The site on this 3-hydroxyacyl-ACP dehydratase, from an unclassified Lentisphaerota bacterium, poses a mixed chemical problem. It is built mostly from strands, where small and hydrophobic side chains sit among polar groups and several arginines. A binder has to cover that surface while accommodating the charges and hydrogen-bonding groups it takes away from water.

The target sequence: MSDSFLRNALRQRLRAIAIADDRRSGSLSITFDRAFPGFDGHFAEQSIVPGLCFIQLAVILAEEIRSQPTRLAEIIRLKSLKPIQPEESVNLALTRRNGRWQAVTTTPAGETVCQLLFTVKDA

The starting binder, a 120-residue nanobody: QVQLQESGGGLVQAGGSLRLSCAASGSISDFPVTGWYRQAPGKQRELLASIINFRLTNYADSVKDRFTISRDNAKNTVYLQINSLKPEDTAVYYCNSKTVDDGLTEYDYWGQGTQVTVSS

The predicted pose of the binder on its target:
Amino acid sequence: MSDSFLRNALRQRLRAIAIADDRRSGSLSITFDRAFPGFDGHFAEQSIVPGLCFIQLAVILAEEIRSQPTRLAEIIRLKSLKPIQPEESVNLALTRRNGRWQAVTTTPAGETVCQLLFTVKDA
Amino acid sequence: QVQLQESGGGLVQAGGSLRLSCAASGSISDFPVTGWYRQAPGKQRELLASIINFRLTNYADSVKDRFTISRDNAKNTVYLQINSLKPEDTAVYYCNSKTVDDGLTEYDYWGQGTQVTVSS
């Protein structure tokens, strides 16, 4: 339930979803408004977007590209480089290559937020 | 490894235009984020425009009406069209590409830069 709750909260906030015709890549934008549930109870003094949100966003977009139920199989690499605060936006770029998915999350100013290389499986 | 090579810079009068090119040694379509930056002497490098995968573009407010980023996958090249140039646009212009691939040792690639000089 907590995984479904967070995934639904992220889905409600997605914008600018685009998937290439060859279904090898896609992109999305999201803004983490102050009502985003990921801020509750975990960051009482300073709210930041939990790092797992960027993983979930990547899996959500992979599911859209694959057009079938999808869940995370393996994280090969993960690096978080910049915390994201309430009312901030990010862009996520996702590409599949050689059976793997690469995701780069950036701010509108071009700062890298998260680097993720992962695999997925049927849910 | 990925190598990026910028070209198309030079000296131009105010009001003029240039098209900058960034050619990559590898498939640029495999890079989730590609962008153009500039750096004037004594200033920090600033993002001008980025193209996220194939369609999502992002522009700095200072240039959004004058600059256009585009991509040609057949030529493995990303372009920056820079119009209505002003002396304040004088800088070295850099191409950057970001990727996460298990065959690479770096995830953030920069070209050597191309000089743009705008005279009044």

Residues are numbered sequentially along each chain, without an antibody numbering scheme. Nothing here is measured: every structure and outcome comes from computational prediction.

At the start, the nanobody's CDR1 rests on target V104, CDR2 reaches the region around target A18, S27 and A93, and CDR3 forms salt bridges with target R97 and R100. All mutations are in the binder. Each design is built on and compared with the best so far, which we call the reference.

The first design changes F to A at position 54, in CDR2, and is likely a better binder than the starting nanobody. F54 lies against target A18, I19 and A20, whereas the alanine has no lasting contact in this model. The nanobody repositions, bringing its R55 to target A20 and D22 and its framework Y37 to target G110. Removing the ring may allow a more comfortable overall fit. This becomes the reference.

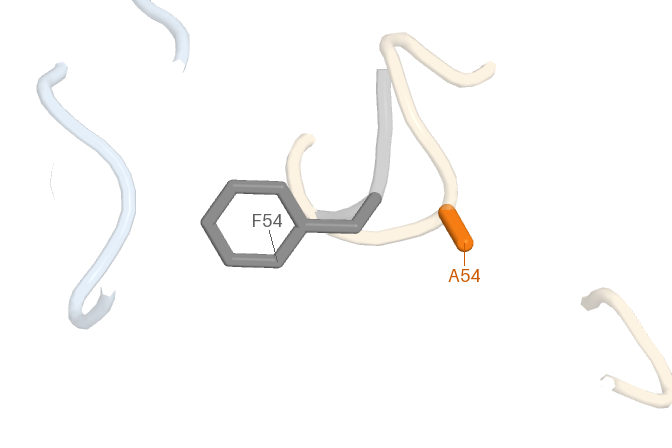
F to A at position 54, with the old binder overlaid on the new pose and no target residue near enough to draw; close-ups show old side chains in gray, new ones in orange and target residues in blue. Only one of the repeated predictions is pictured each time, with dashes for its possible hydrogen bonds; a bond that most other predictions lack is treated as absent in the text.

With D to R at position 30, in CDR1, the predicted binding outlook is strongly negative. D30 only grazes target R97, and the arginine finds no stable partner. The binder moves, and its Y37 and R55 lose their contacts with target G110 and A20. A long, positive side chain plausibly sits badly near R97, so the reference stays.

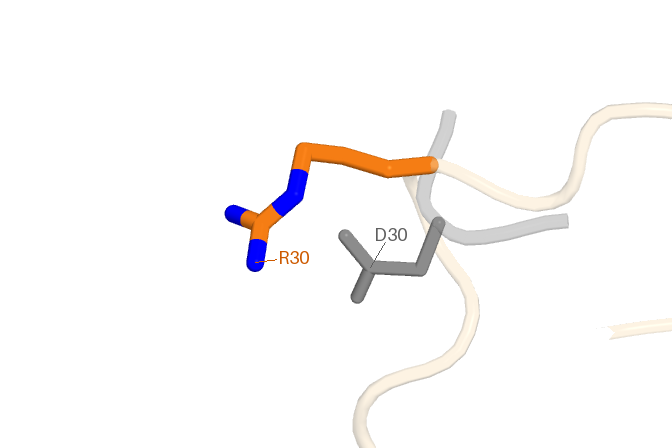
D to R at position 30, with the old binder overlaid on the new pose and no target residue within drawing range.

Relative to the reference, F to V at position 31, also in CDR1, makes the nanobody a much poorer predicted binder. Neither side chain keeps a contact with the target, so direct contacts do not explain the result. The pose changes, again at the expense of binder Y37 and R55. Perhaps the ring supports the loop's shape, and F31 is kept.

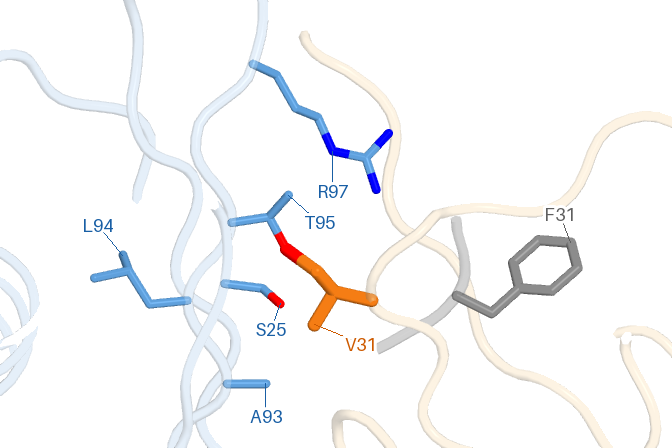
F to V at position 31 near target S25, A93, L94, T95 and R97, with the old binder overlaid on the new pose.

After I to S at position 52 in CDR2 and K to T at position 98 in CDR3, predicted affinity is reduced. The serine trades isoleucine's contact with target A93 for a hydrogen bond to target S27. The threonine gives up the lysine's packing against target V104 and T106 and its hydrogen bond to the G110 backbone. The lost packing may outweigh the new bond, but the mutations cannot be judged separately, and neither is kept.

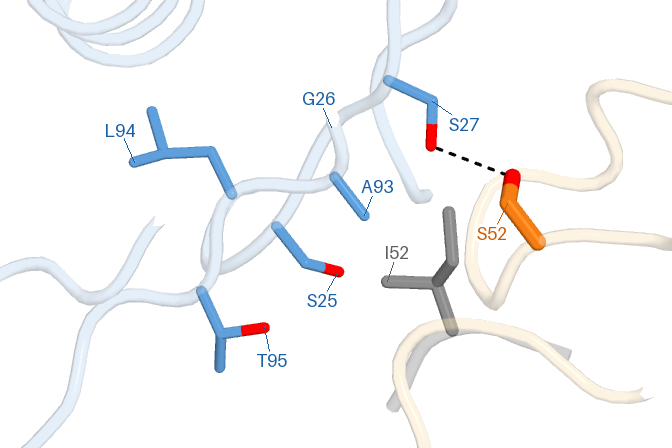
I to S at position 52, shown with target S25, G26, S27 and A93.

With I to T at position 52 and L to I at position 56, both in CDR2, the modelled hold on the target tightens greatly. T52 hydrogen-bonds to target S27 and lies against both S27 and A93, so it offers a hydroxyl while retaining some of isoleucine's packing. Position 56 moves from target A18, A20 and G26 to A16, S27, L28 and S29. The binder settles into a new pose in which its D30 pairs with target R97. Compact, branched side chains seem to suit these strands, though the credit belongs to the pair. This is the new reference.

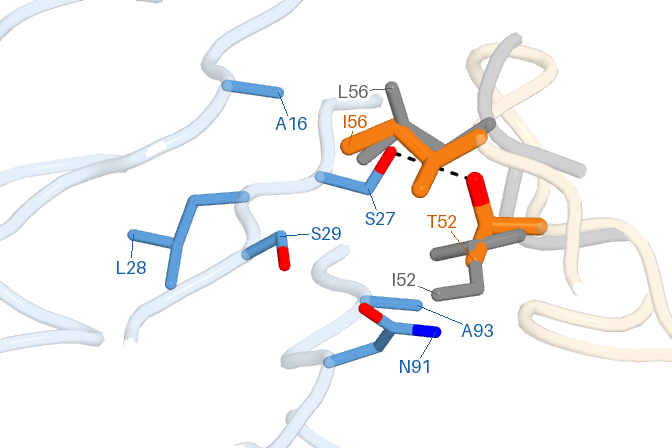
L to I at position 56 and I to T at position 52 with target A16, S27, L28, S29, N91 and A93, the old binder overlaid on the new pose.

After A to N at position 54, K to L at position 98 and V to W at position 100, the binder is expected to show a large loss in affinity. No reliable bound arrangement emerges, so there are no new contacts to read. In the reference, A54 now nestles against target A18, G26 and S27, K98 lies on target V104 and T106, and V100 in CDR3 meets target Q102 and Q115. Extra bulk at 54 or 100 could crowd these contacts, but the cause is unresolved. All three are dropped.

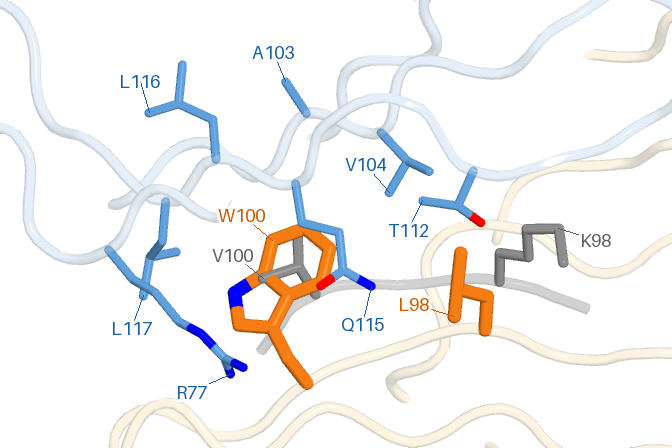
V to W at position 100 and K to L at position 98, with target R77, V104, T112, Q115 and L117.

The next design changes S to P at position 29, P to F at position 32 and V to L at position 33, all in CDR1, and is likely a better binder than the reference. Position 29 stays clear of the target. F32 keeps the proline's contact with target V104 but not A93, while L33 brushes target T106 and G110, where valine brushed V104 and T106. Nearby, binder D30 gains contact with target T95, and binder N53 bonds to the target G26 backbone. The local changes explain little, so the benefit may come from a reshaped loop. All three go into the reference.

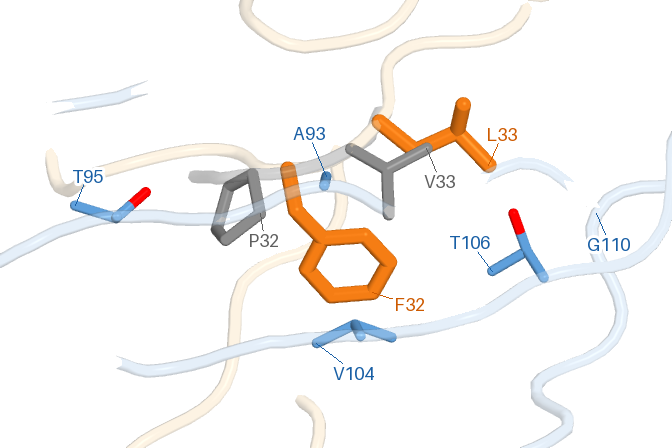
P to F at position 32 and V to L at position 33, with target A93, T95, V104, T106 and G110.

For T to Y at position 52, the computed binding outlook is sharply negative. Tyrosine abandons target S27 and reaches to target N91 and T106, forming hydrogen bonds there. Meanwhile binder D30, N53 and I56 lose their links to target R24, G26 and S29, respectively. The ring appears too large to let its neighbours sit properly, and T52 stays.

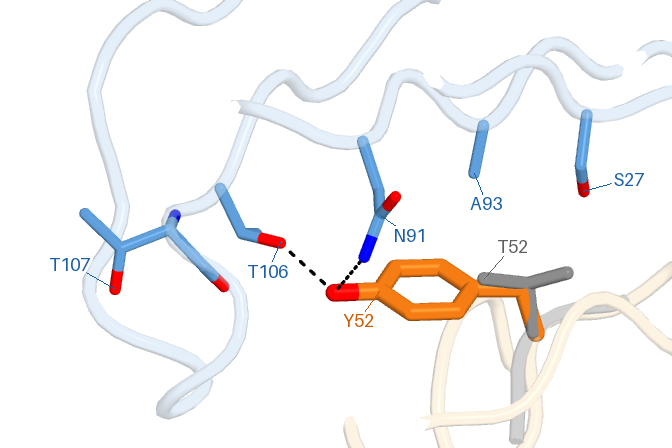
T to Y at position 52, with target S27, N91, A93 and T106.

D to S at position 30 leaves the nanobody an equivalent binder in the prediction. The aspartate's salt bridges with target R24 and R97 disappear, and serine only skims target T95, although binder V100 gains a backbone hydrogen bond to R97. Together with the earlier arginine result, this suggests that the acid is optional and that avoiding positive charge or bulk matters more. The reference keeps D30.

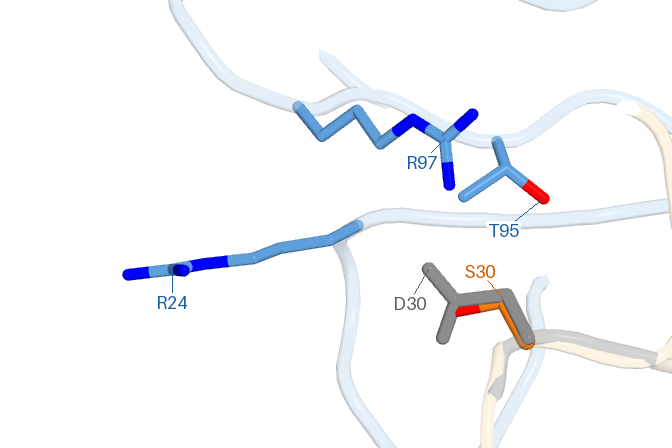
D to S at position 30, with target R24, T95 and R97.

Predicted affinity after D to Y at position 102, in CDR3, is essentially unchanged. Tyrosine retains the backbone hydrogen bond to target R77 and the contact with target L117. In place of the salt bridge with target R97, it lies along that arginine and hydrogen-bonds to its backbone and to target N98. The trade looks even, and D102 remains.

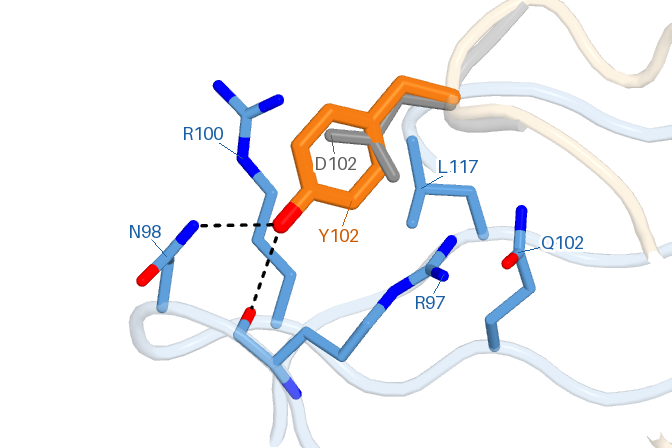
D to Y at position 102, with target R97, N98, R100, Q102 and L117.

With D to W at position 30, A to L at position 54 and V to S at position 100, the predicted hold loosens drastically. The model cannot place this binder with confidence. Tryptophan removes the charge facing target R24 and R97, leucine adds bulk beside target G26 and S27, and serine offers less hydrophobic surface to target V104. Since serine at 30 is tolerated, losing that charge is unlikely to be the whole reason. None of these is kept.

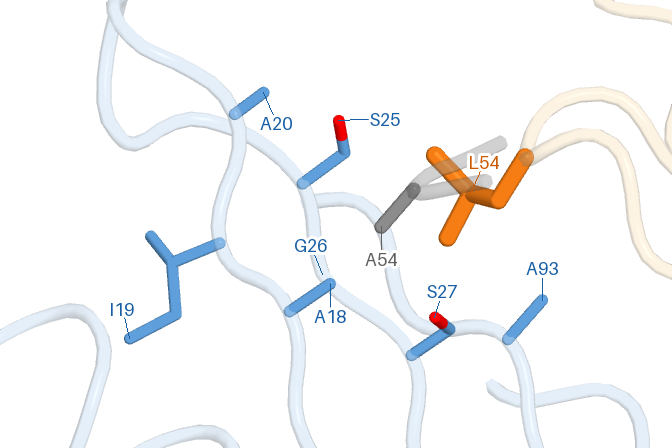
A to L at position 54, with target A18, I19, A20, G26 and S27.

After K to N at position 98, D to W at position 102 and L to S at position 104, all in CDR3, the binder is predicted to lose much of its affinity. Here too, the bound position is uncertain. In the reference, K98 only just reaches target G110, D102 pairs with target R97, and L104 spreads across target R77, L78, K79 and Q115. Shrinking that leucine is a plausible cost, but no design tests it alone. The reference stands.

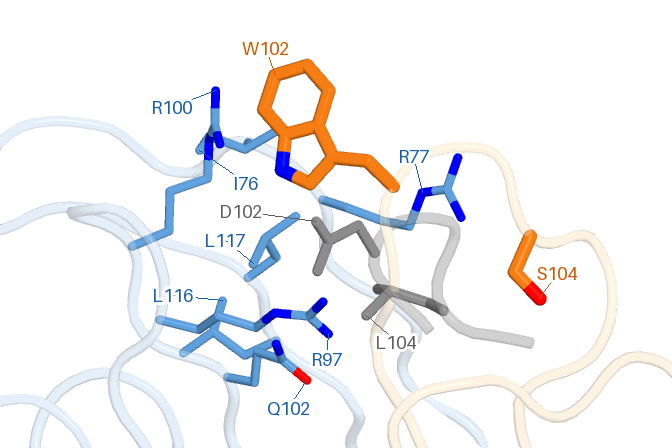
D to W at position 102 and L to S at position 104, with target R77, R97, R100, Q102 and L117.

Changing G to D at position 103 and L to Q at position 104 gives a design likely on par with the reference. Glycine makes only glancing contact with target R77 and K79, while aspartate forms a salt bridge with R77. Glutamine loses target L78 but keeps leucine's other contacts and adds hydrogen bonds to target Q102 and the Q115 backbone. These polar gains may just repay the cost of shedding water, and the pair is not adopted.

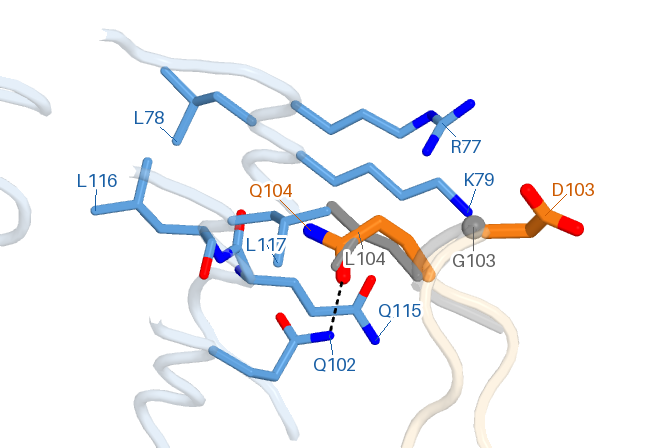
L to Q at position 104 and G to D at position 103, with target R77, L78, K79, Q102 and Q115.

For N to Y at position 53, A to V at position 54 and L to M at position 104, the modelled outlook is very unfavourable. Y53 touches target A20 but forfeits asparagine's hydrogen bonds to target S27 and the backbones of G26 and L94. V54 extends to target I19 and A20 yet loses alanine's backbone bond to S27, and M104 largely mimics leucine. The broken CDR2 hydrogen bonds are the likeliest explanation, though the mutations are not separated. The reference is retained.

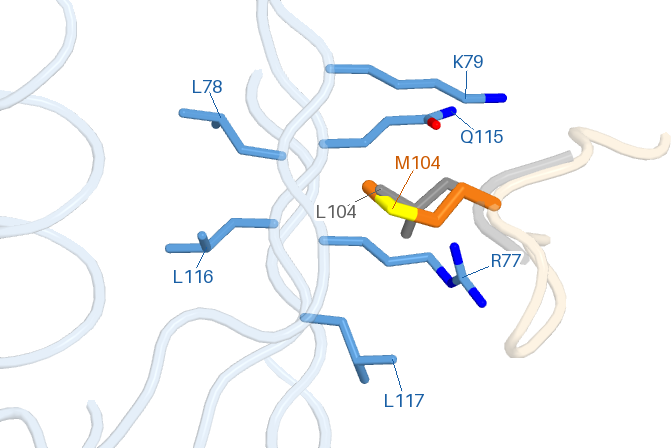
L to M at position 104, with target R77, L78, K79, Q115 and L116.

Relative to the reference, T to D at position 105, in CDR3, yields a comparable predicted binder. A faint contact with target K79 becomes a salt bridge, while binder A54 loses its backbone bond to target S27. The ion pair may be worth little in competition with water, and T105 stays.

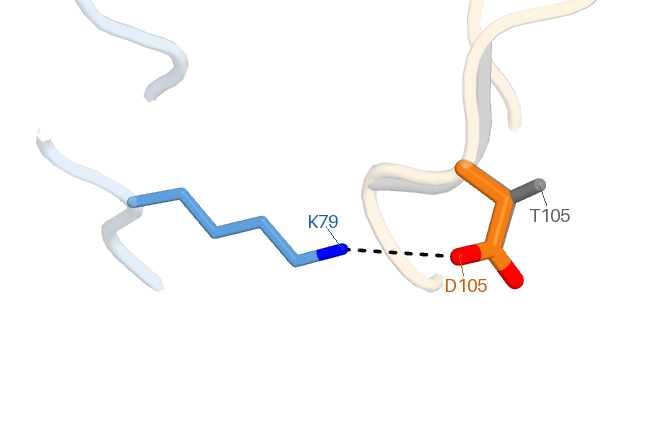
T to D at position 105, with target K79.

The best design overall is the seventh, which carries P29, F32, L33, T52, A54 and I56. Its interface is modelled with confidence, and it is predicted to bind far better than the starting nanobody.

The final sequence: QVQLQESGGGLVQAGGSLRLSCAASGSIPDFFLTGWYRQAPGKQRELLASITNARITNYADSVKDRFTISRDNAKNTVYLQINSLKPEDTAVYYCNSKTVDDGLTEYDYWGQGTQVTVSS

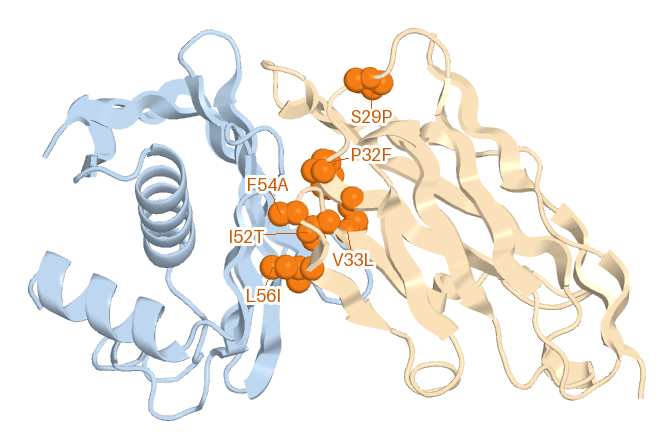
The whole final complex, with the target in pale blue, the binder in pale orange and side chains that differ from the start as orange spheres.

The predictions favor a compact CDR2 fitted closely around target S27: threonine at 52 for hydrogen bonding and packing, asparagine at 53 to reach the target backbone, alanine at 54, and isoleucine at 56 along target A16 and S27 to S29. In CDR1, they favor keeping F31, with P29, F32 and L33 as a set that places F32 on target V104. In CDR3, the best model has V100 against target Q102 and V104, and a fairly long side chain at 104, such as leucine, across target R77 to K79 and Q115.

Acids at binder positions 30, 102, 103 and 105 can pair with the target's basic residues, but the designs that add or remove such pairs while changing little else show no clear predicted effect. The predictions argue against arginine at 30, valine at 31 and tyrosine at 52. Anything larger than alanine at 54 is also suspect, as is replacing N53, K98 or V100, although those last three changes appear only alongside other mutations.